Minibinder mutants against a DUF2170 domain-containing protein

The target is a DUF2170 domain-containing protein from Xanthomonadales, possibly just one domain of it.

Target sequence: MTGRDTRELHRQLDKRYADTNDITVELIDEAEPVINLTLHAYGDMQVQVAASSSQIAVSTVLVDAELVRDRSGFNDACMRINPINPLSNLGLTQIGGRDTYIVFGELSTQASMDELDEELQALALNTLDAAETLKTHFL

Starting binder sequence: MSEYEASQIFQKFLDELAVELDANPEEVEDETYTLELGDTTYNVLAYKKGGEVQIRVITRDKDTGEVFLRIFLVEGGKVQPVLFLADPPEEYLN

Structure prediction before any mutation:
């Protein structure tokens, strides 16, 4: 599988969720394709999915770093939560040049649609739990 | 109307709002909108914070009582998520 298999993954996800009202699937950024999923059961949480040659990555935005009042304490809290999160974890990355805290997970390039669905459900729940646990750090 | 249909209508509203706000960002003042779509209420606040245009969306489900808070940055006529929170504390709801 090549790093451009995101378009094939999109076709598979579109087929998987075609008959449900729980998830909307969109292909975004045609030059560098990314799949956007809207998880309607979780307040329209936006989850990004992409394939590379090595993995399928899933992620969602938790909080922009500018909205965190104590980054050192927040980072410590994130690190303590990560070992108990199933299938996805907290991370810090840049989106559009902005430091952004995300919840993210990775799957084998050979992952089934059922395995990906399980990952998405776990990621959504981990995001809700993280927001609840860490919201005292938000401005 | 299903949650799916409500979400699709709301997304179109949000996208159009982002384009409008980005057209004259220096003139953005606090503006509220309310959309009631099926069993879902969307309370929307457009505002500036630190020179940036932001949109806060509070989503309430009338049947379940679930509440979600989302904040978006408006940049280049598009929205970028910057916060997601379920069951936000009262102080966030103004």
């Amino acid at each position: 599988m090549t790093g451009r298999d995101t378009r094939e993954l999109h076709r598979q996800l579109d087929k998987r969720y075609a008959d449900t009202n729980d998830i909307t699937v969109e292909l975004i950024d045609e030059a560098e394709p990314v799949i956007n999923l809207t998880l309607h059961a979780y307040g329209d949480m936006q989850v990004q999915v992409a394939a590379s040659s090595s993995q399928i990555a899933v992620s969602t935005v938790l909080v922009d770093a500018e909205l965190v009042r104590d980054r050192s304490g927040f980072n410590d809290a994130c690190m303590r939560i990560n070992p108990i999160n199933p299938l996805s974890n907290l991370g810090l990355t840049q989106i559009g040049g902005r430091d952004t805290y995300i919840v993210f997970g990775e799957l084998s390039t050979q992952a089934s649609m059922d395995e990906l669905d399980e990952e998405l459900q776990a990621l959504a729940l981990n995001t809700l739990d993280a927001a609840e646990t860490l919201k005292t750090h938000f401005l | 109307m299903s949650e799916y249909e409500a979400s699709q209508i709301f997304q179109k509203f949000l996208d159009e709002l982002a384009v409008e706000l980005d057209a004259n960002p220096e003139e953005v003042e606090d503006e509220t909108y309310t959309l009631e779509l099926g069993d879902t209420t969307y309370n929307v606040l457009a505002y500036k914070k630190g020179g940036e245009v932001q949109i806060r969306v509070i989503t309430r489900d009338k049947d379940t009582g679930e509440v979600f808070l989302r904040i978006f940055l408006v940049e280049g006529g598009k929205v970028q998520p910057v916060l997601f929170l379920a069951d936000p504390p009262e102080e966030y709801l103004n």

Nothing here is measured; all structures and outcomes are predictions.

The binder bearing Tyr4 to Lys is predicted to engage the target more tightly than the starting design does. In the binder's first helix, either side chain rests against target Asn21 and His40, but lysine adds a hydrogen bond to the backbone of target Thr20. Its long, flexible chain and terminal amine probably suit this loop. The mutant becomes the reference, the best design so far, on which further mutations are made.

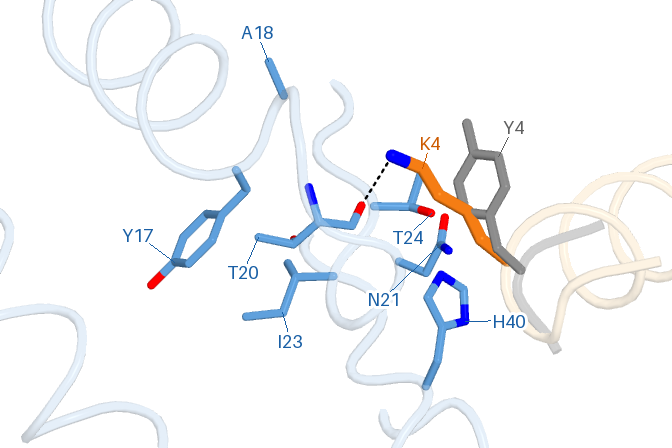
Binder Tyr4 to Lys, with the old side chain gray, the new one orange, and target residues including Thr20, Asn21 and His40 blue. Each close-up shows one of several predicted models, with close polar atoms joined by dashes; the description keeps to bonds found in a majority of the models.

In the predictions, Glu52 to Trp appears to compromise binding severely. Glu52, on the binder's third strand, forms a salt bridge with target Arg98, whereas the mutant cannot be placed reliably on the target. A bulky, neutral ring is presumably a poor substitute for the negative charge.

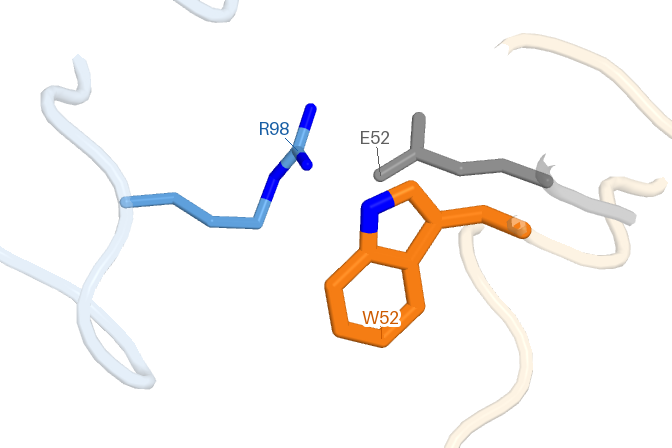
Binder Glu52 to Trp, shown with target Arg98.

With Tyr92 to Lys on the binder, predicted affinity roughly matches that of the reference. This residue lies in the binder's C-terminal loop, and its hydrogen bond moves from the backbone of target Phe138 to that of Leu139. Binder Pro89 also loses contact with target Lys135. The exchange seems about even, and Tyr92 is retained.

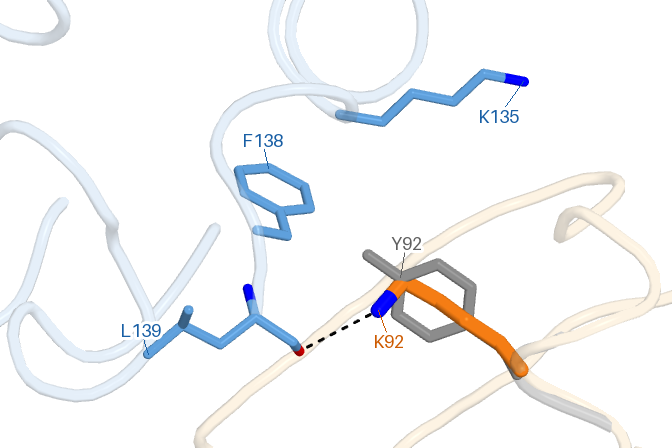
Binder Tyr92 to Lys, with target Lys135, Phe138 and Leu139.

Modelled binding after Lys4 to Tyr and Arg70 to Leu is sharply reduced. In the reference, binder Lys4 hydrogen-bonds to the target backbone at Thr20, and Arg70, on the binder's fourth strand, does so at Asp44. The mutant has no dependable bound structure. Tyrosine has already ranked below lysine at position 4, and losing the arginine may add to the cost. Neither mutation is kept.

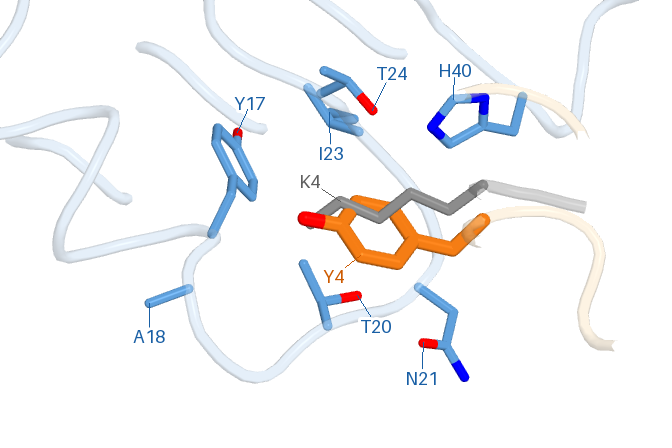
Binder Lys4 to Tyr, with target residues including Thr20, Asn21 and His40.

The binder bearing Glu52 to Met and Gln80 to Arg is expected to hold the target far less tightly than the reference does. Methionine gives up the salt bridge and only grazes target Arg98. On the binder's fifth strand, Gln80 has little contact with target Val61 and Ile95; arginine gains a hydrogen bond to the Ile95 backbone but lies against target Arg98. Removing a negative charge and adding a positive one there plausibly turns attraction into repulsion.

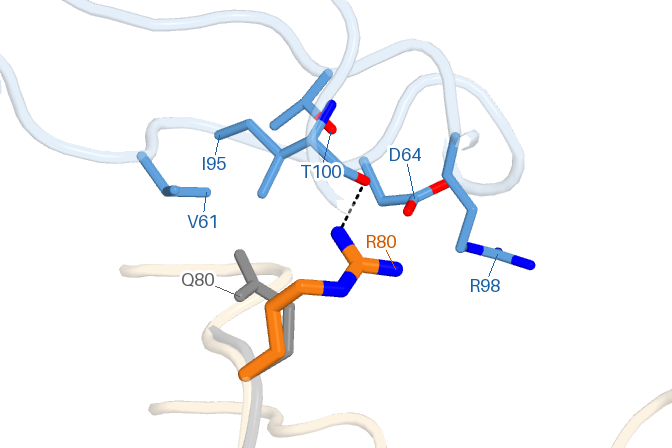
Binder Gln80 to Arg, with target residues including Val61, Ile95 and Arg98.

As computed, Val82 to Asn appears to weaken binding greatly. Val82, on the binder's fifth strand, leans on target Asp64, and their backbones are hydrogen-bonded. The mutant's position on the target is uncertain. Asparagine favors strand geometry less than valine does, so it may unsettle this pairing.

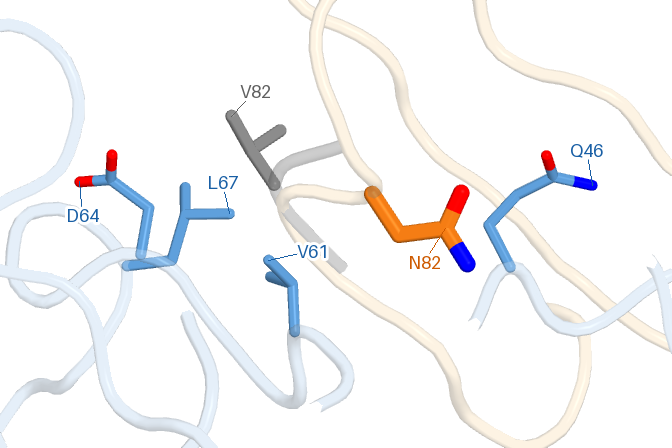
Binder Val82 to Asn laid onto the reference pose, with target Gln46, Val61, Asp64 and Leu67.

With Glu3 to Ala, Lys4 to Thr and Phe84 to Arg, predicted affinity falls far below that of the reference. No trustworthy complex emerges. In the reference, binder Glu3 only brushes target His40 and Ala41, while Lys4 bonds to target Thr20. Phe84, on the binder's fifth strand, sits against target Met45 and Leu128 and pairs with the Leu62 backbone. A charge in that hydrophobic patch is a likely problem, although the mutations cannot be judged separately.

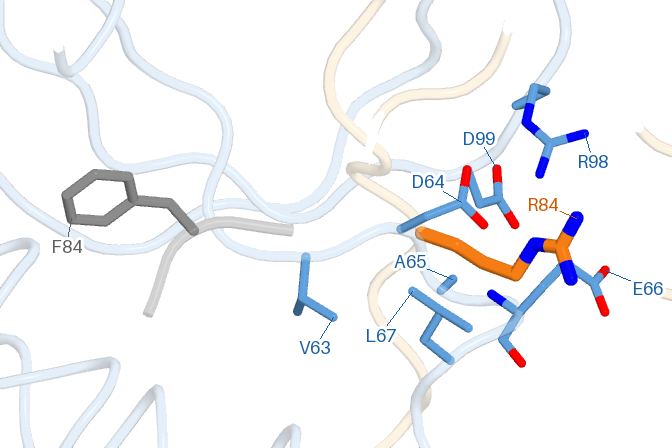
Binder Phe84 to Arg laid onto the reference pose, with target residues including Val63, Asp64 and Arg98.

Binding after Lys4 to Tyr and Ser7 to Ala is predicted to be much reduced. Tyrosine touches target Asn21, Thr24 and His40 but lacks the bond to Thr20. A turn along the binder's helix, alanine contacts target His40 but has no hydroxyl to keep serine's hydrogen bond to target Asp44. Binder Arg70 gains a salt bridge to Asp44 and binder Phe84 reaches target Gly43, yet these apparently cannot offset the helix's lost polar contacts.

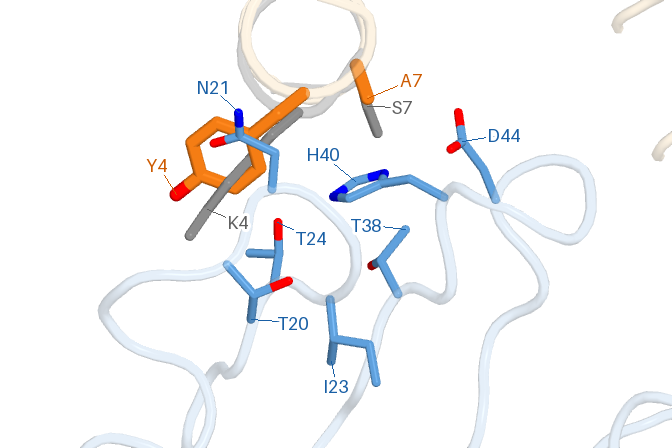
Binder Lys4 to Tyr and Ser7 to Ala, with target residues including Thr20, His40 and Asp44.

The binder bearing Glu52 to Ile engages the target less tightly than the reference does, by prediction. Isoleucine suits a strand, but it hardly reaches target Arg98 and cannot form the salt bridge. With the tryptophan and methionine mutants also ranking lower, the charge looks like the important feature here.

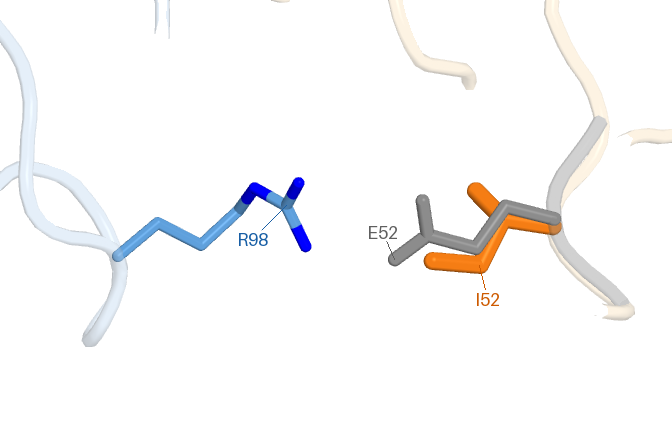
Binder Glu52 to Ile, shown with target Arg98.

In the modelling, Ser2 to Asp with Arg70 to Val appears to compromise binding badly. Ser2, near the binder's N-terminus, has only marginal contact with target Asn21, while binder Arg70 hydrogen-bonds to the backbone of target Asp44. The mutant has no clear binding mode. Short, nonpolar valine cannot supply that bond, which may explain the loss, though the new aspartate could contribute.

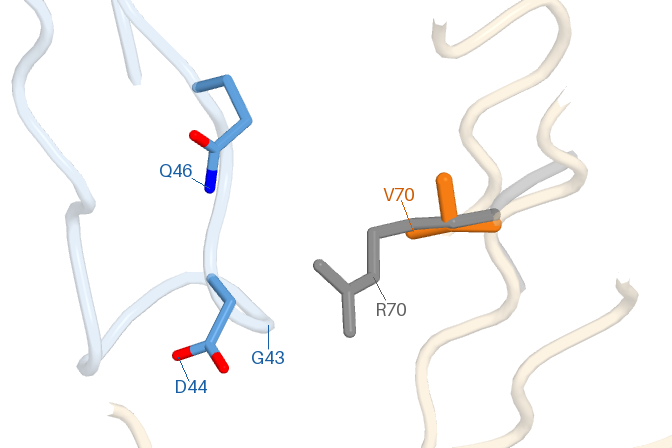
Binder Arg70 to Val, with target Gly43, Asp44 and Gln46.

With Lys4 to Leu on the binder, computed affinity decreases relative to the reference. Leucine preserves the packing against target Asn21 and His40 and loses the hydrogen bond to Thr20. Since tyrosine behaves similarly, lysine's advantage probably comes from its amine.

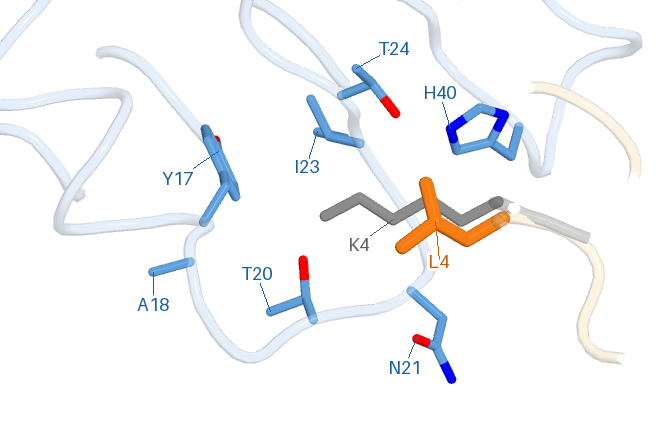
Binder Lys4 to Leu, with target residues including Thr20, Asn21 and His40.

Predicted binding after Lys4 to Ile and Phe68 to Trp is reduced. Isoleucine likewise keeps the packing without the bond to target Thr20. On the binder's fourth strand, Phe68 covers target Tyr42 and Gly43, and tryptophan extends this to Leu128. Meanwhile binder Phe84 picks up target Gly43 but loses its backbone bond to Leu62. The larger ring may disturb the neighboring strand, though the change at position 4 could explain the result alone.

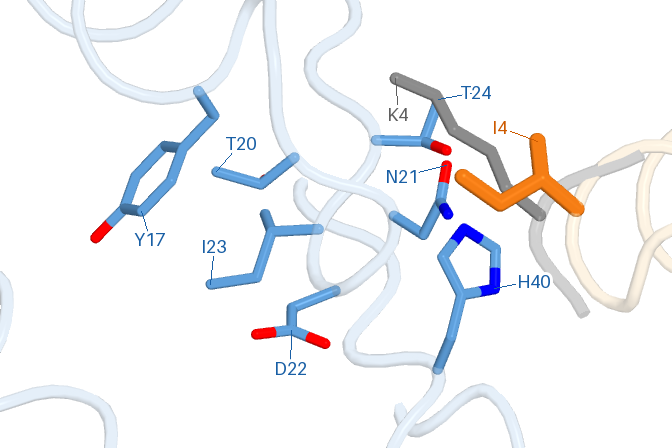
Binder Lys4 to Ile, with target residues including Thr20, Asn21 and His40.

The binder bearing Ala86 to Pro and Tyr92 to Leu is predicted to engage the target far more tightly than the reference does. At the end of the binder's fifth strand, Ala86 scarcely meets target Leu128 and Glu132, whereas proline nestles against Leu128 and Ala131 in the target helix. Leucine trades tyrosine's hydrogen bond to target Phe138 for packing against Leu139.

Nearby, binder Phe84 gains contact with target Thr127. Binder Asp87 forms a salt bridge with target Lys135, though it also approaches the like-charged Glu132, and binder Pro89 leaves Lys135. A closer hydrophobic fit is a reasonable explanation for the pair's effect. Both mutations enter the reference, joining Lys4.

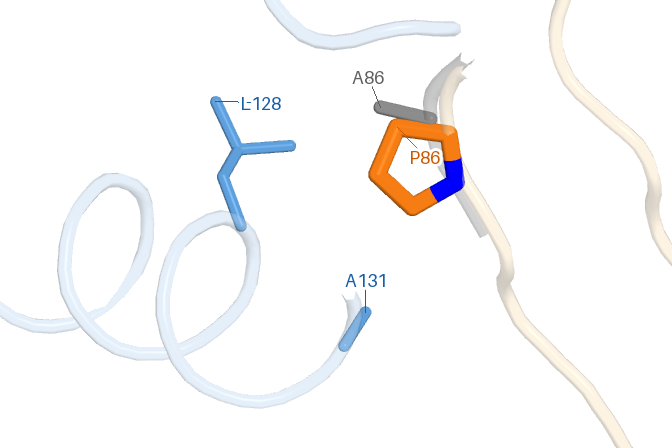
Binder Ala86 to Pro, with target Leu128 and Ala131.

By the calculations, combining Phe68 to Val, Arg70 to Glu and Leu92 to Asn appears to damage binding heavily. The mutant's placement is unreliable, so only the old contacts offer clues. Valine removes the ring that covers target Tyr42 and Gly43, and asparagine replaces the nonpolar partner of target Leu139. Binder Arg70 only skims target Gly43 and Asp44 in this reference, but glutamate there could repel the aspartate. Any of these may contribute.

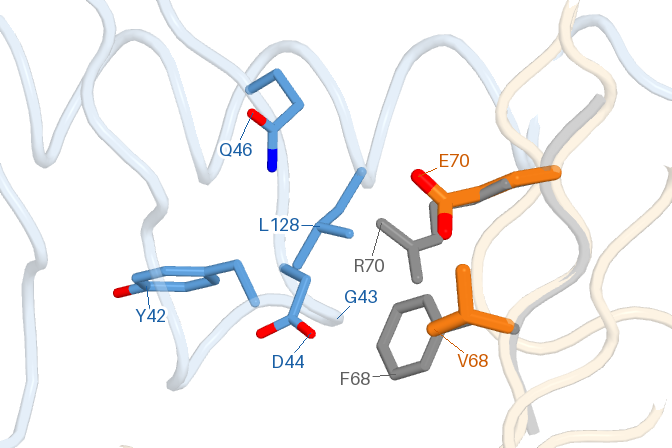
Binder Phe68 to Val and Arg70 to Glu laid onto the reference pose, with target residues including Tyr42, Gly43 and Asp44.

With Val82 to Asn, now made on the updated reference, expected affinity decreases. Asparagine still touches target Asp64 and hydrogen-bonds to it, but the bond between their backbones is gone and the binder shifts. The new polar contact seems a poor replacement for strand pairing.

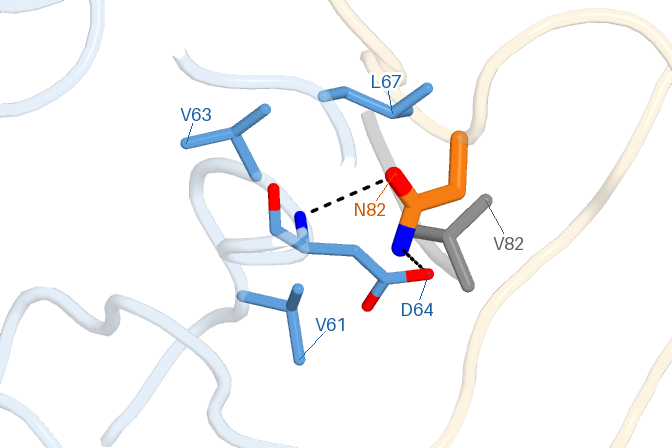
Binder Val82 to Asn, with target Val61, Val63, Asp64 and Leu67.

Modelled binding after Asp61 to Phe, Val82 to Leu and Leu85 to Met is improved. On the binder's third strand, Asp61 has no consistent partner, while phenylalanine reaches target Gly43. Leu82 keeps both the packing and the backbone bond with target Asp64. Met85, on the binder's fifth strand, retains leucine's contacts with target Lys135 and Phe138 but not Ala131.

Elsewhere, binder Ser7 settles against target His40, binder Ile71 meets target Leu139, and binder Arg70 forms a salt bridge with target Asp44. The broader interface may account for the gain, but no single mutation can be credited. All three are carried into the reference.

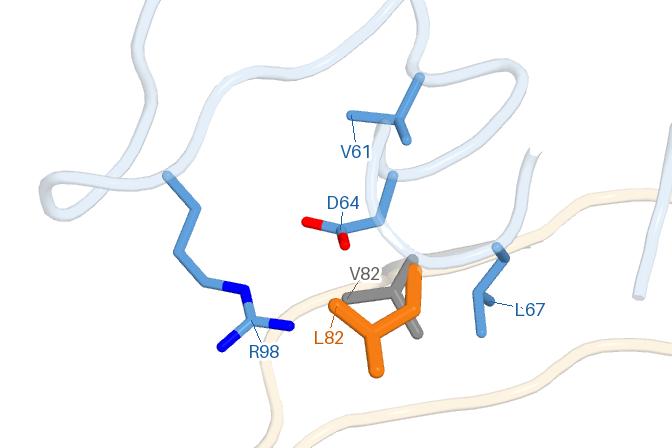
Binder Val82 to Leu, with target Val61, Asp64, Leu67 and Arg98.

The binder bearing Pro86 to Ala is predicted to engage the target about as tightly as the reference does. Proline lies against target Leu128 and Ala131 and its backbone hydrogen-bonds to Lys135, while alanine makes only faint contact with them. Binder Gln8, Ile71 and Leu83 lose their respective contacts with target Thr24, Leu139 and Phe138. In return, binder Phe84 gains target Tyr42, and binder Met85 gains target Ala131 and Leu134. This repacking may compensate, or Leu92 may have supplied much of the earlier gain; the changed background leaves that open. Pro86 stays.

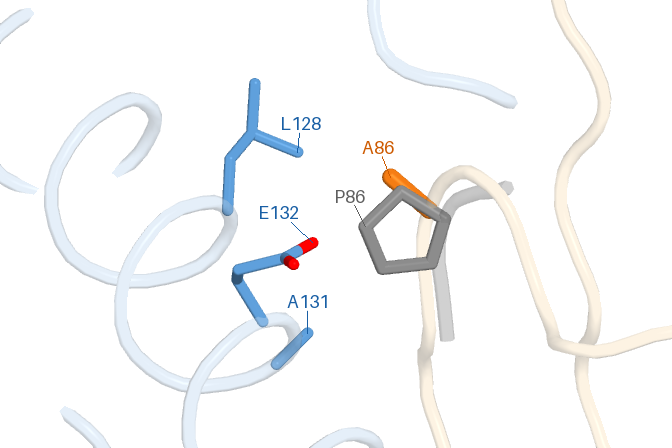
Binder Pro86 to Ala, with target Leu128, Ala131 and Glu132.

The best design overall carries Tyr4 to Lys, Asp61 to Phe, Val82 to Leu, Leu85 to Met, Ala86 to Pro and Tyr92 to Leu. It ranks far above the start in predicted binding, and its interface is modelled with confidence.

Final binder sequence: MSEKEASQIFQKFLDELAVELDANPEEVEDETYTLELGDTTYNVLAYKKGGEVQIRVITRFKDTGEVFLRIFLVEGGKVQPLLFMPDPPEELLN

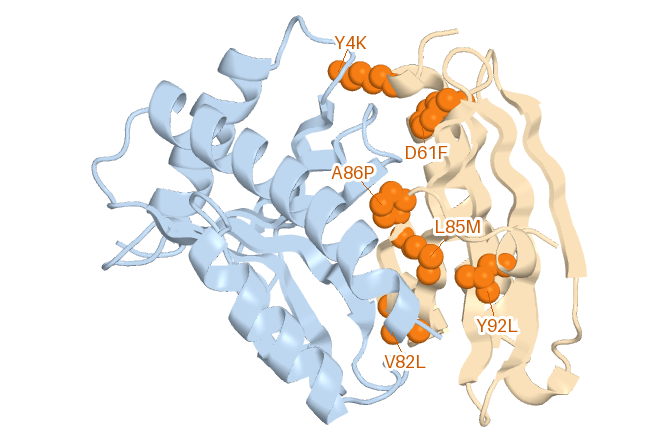
The whole final complex, with the target pale blue, the binder pale orange, and side chains that differ from the start as orange spheres.

The predictions favor a binder whose fifth strand pairs with the target backbone, position 82 with Asp64 and position 84 with Leu62. Valine or leucine at 82 preserves that pairing. Nonpolar side chains fill the surrounding interface: Pro81 against target Val61, Leu83 and Met85 against target Phe138, and Phe84 against target Met45 and Leu128. Position 86 accepts proline or alanine. The best design also places Leu92 on target Leu139 and the rings of Phe61 and Phe68 over target Gly43, though none of these is tested alone.

Among polar contacts, the clearest preferences are lysine at binder position 4, for the backbone of target Thr20, and glutamate at 52, for target Arg98. Combined mutants also support keeping binder Ser7 and Arg70 facing target Asp44. The predictions disfavor hydrophobic replacements at 4 and 52 and asparagine at 82. With less certainty, they argue against a positive charge beside target Arg98 or in place of binder Phe84, and against a negative charge near target Asp44.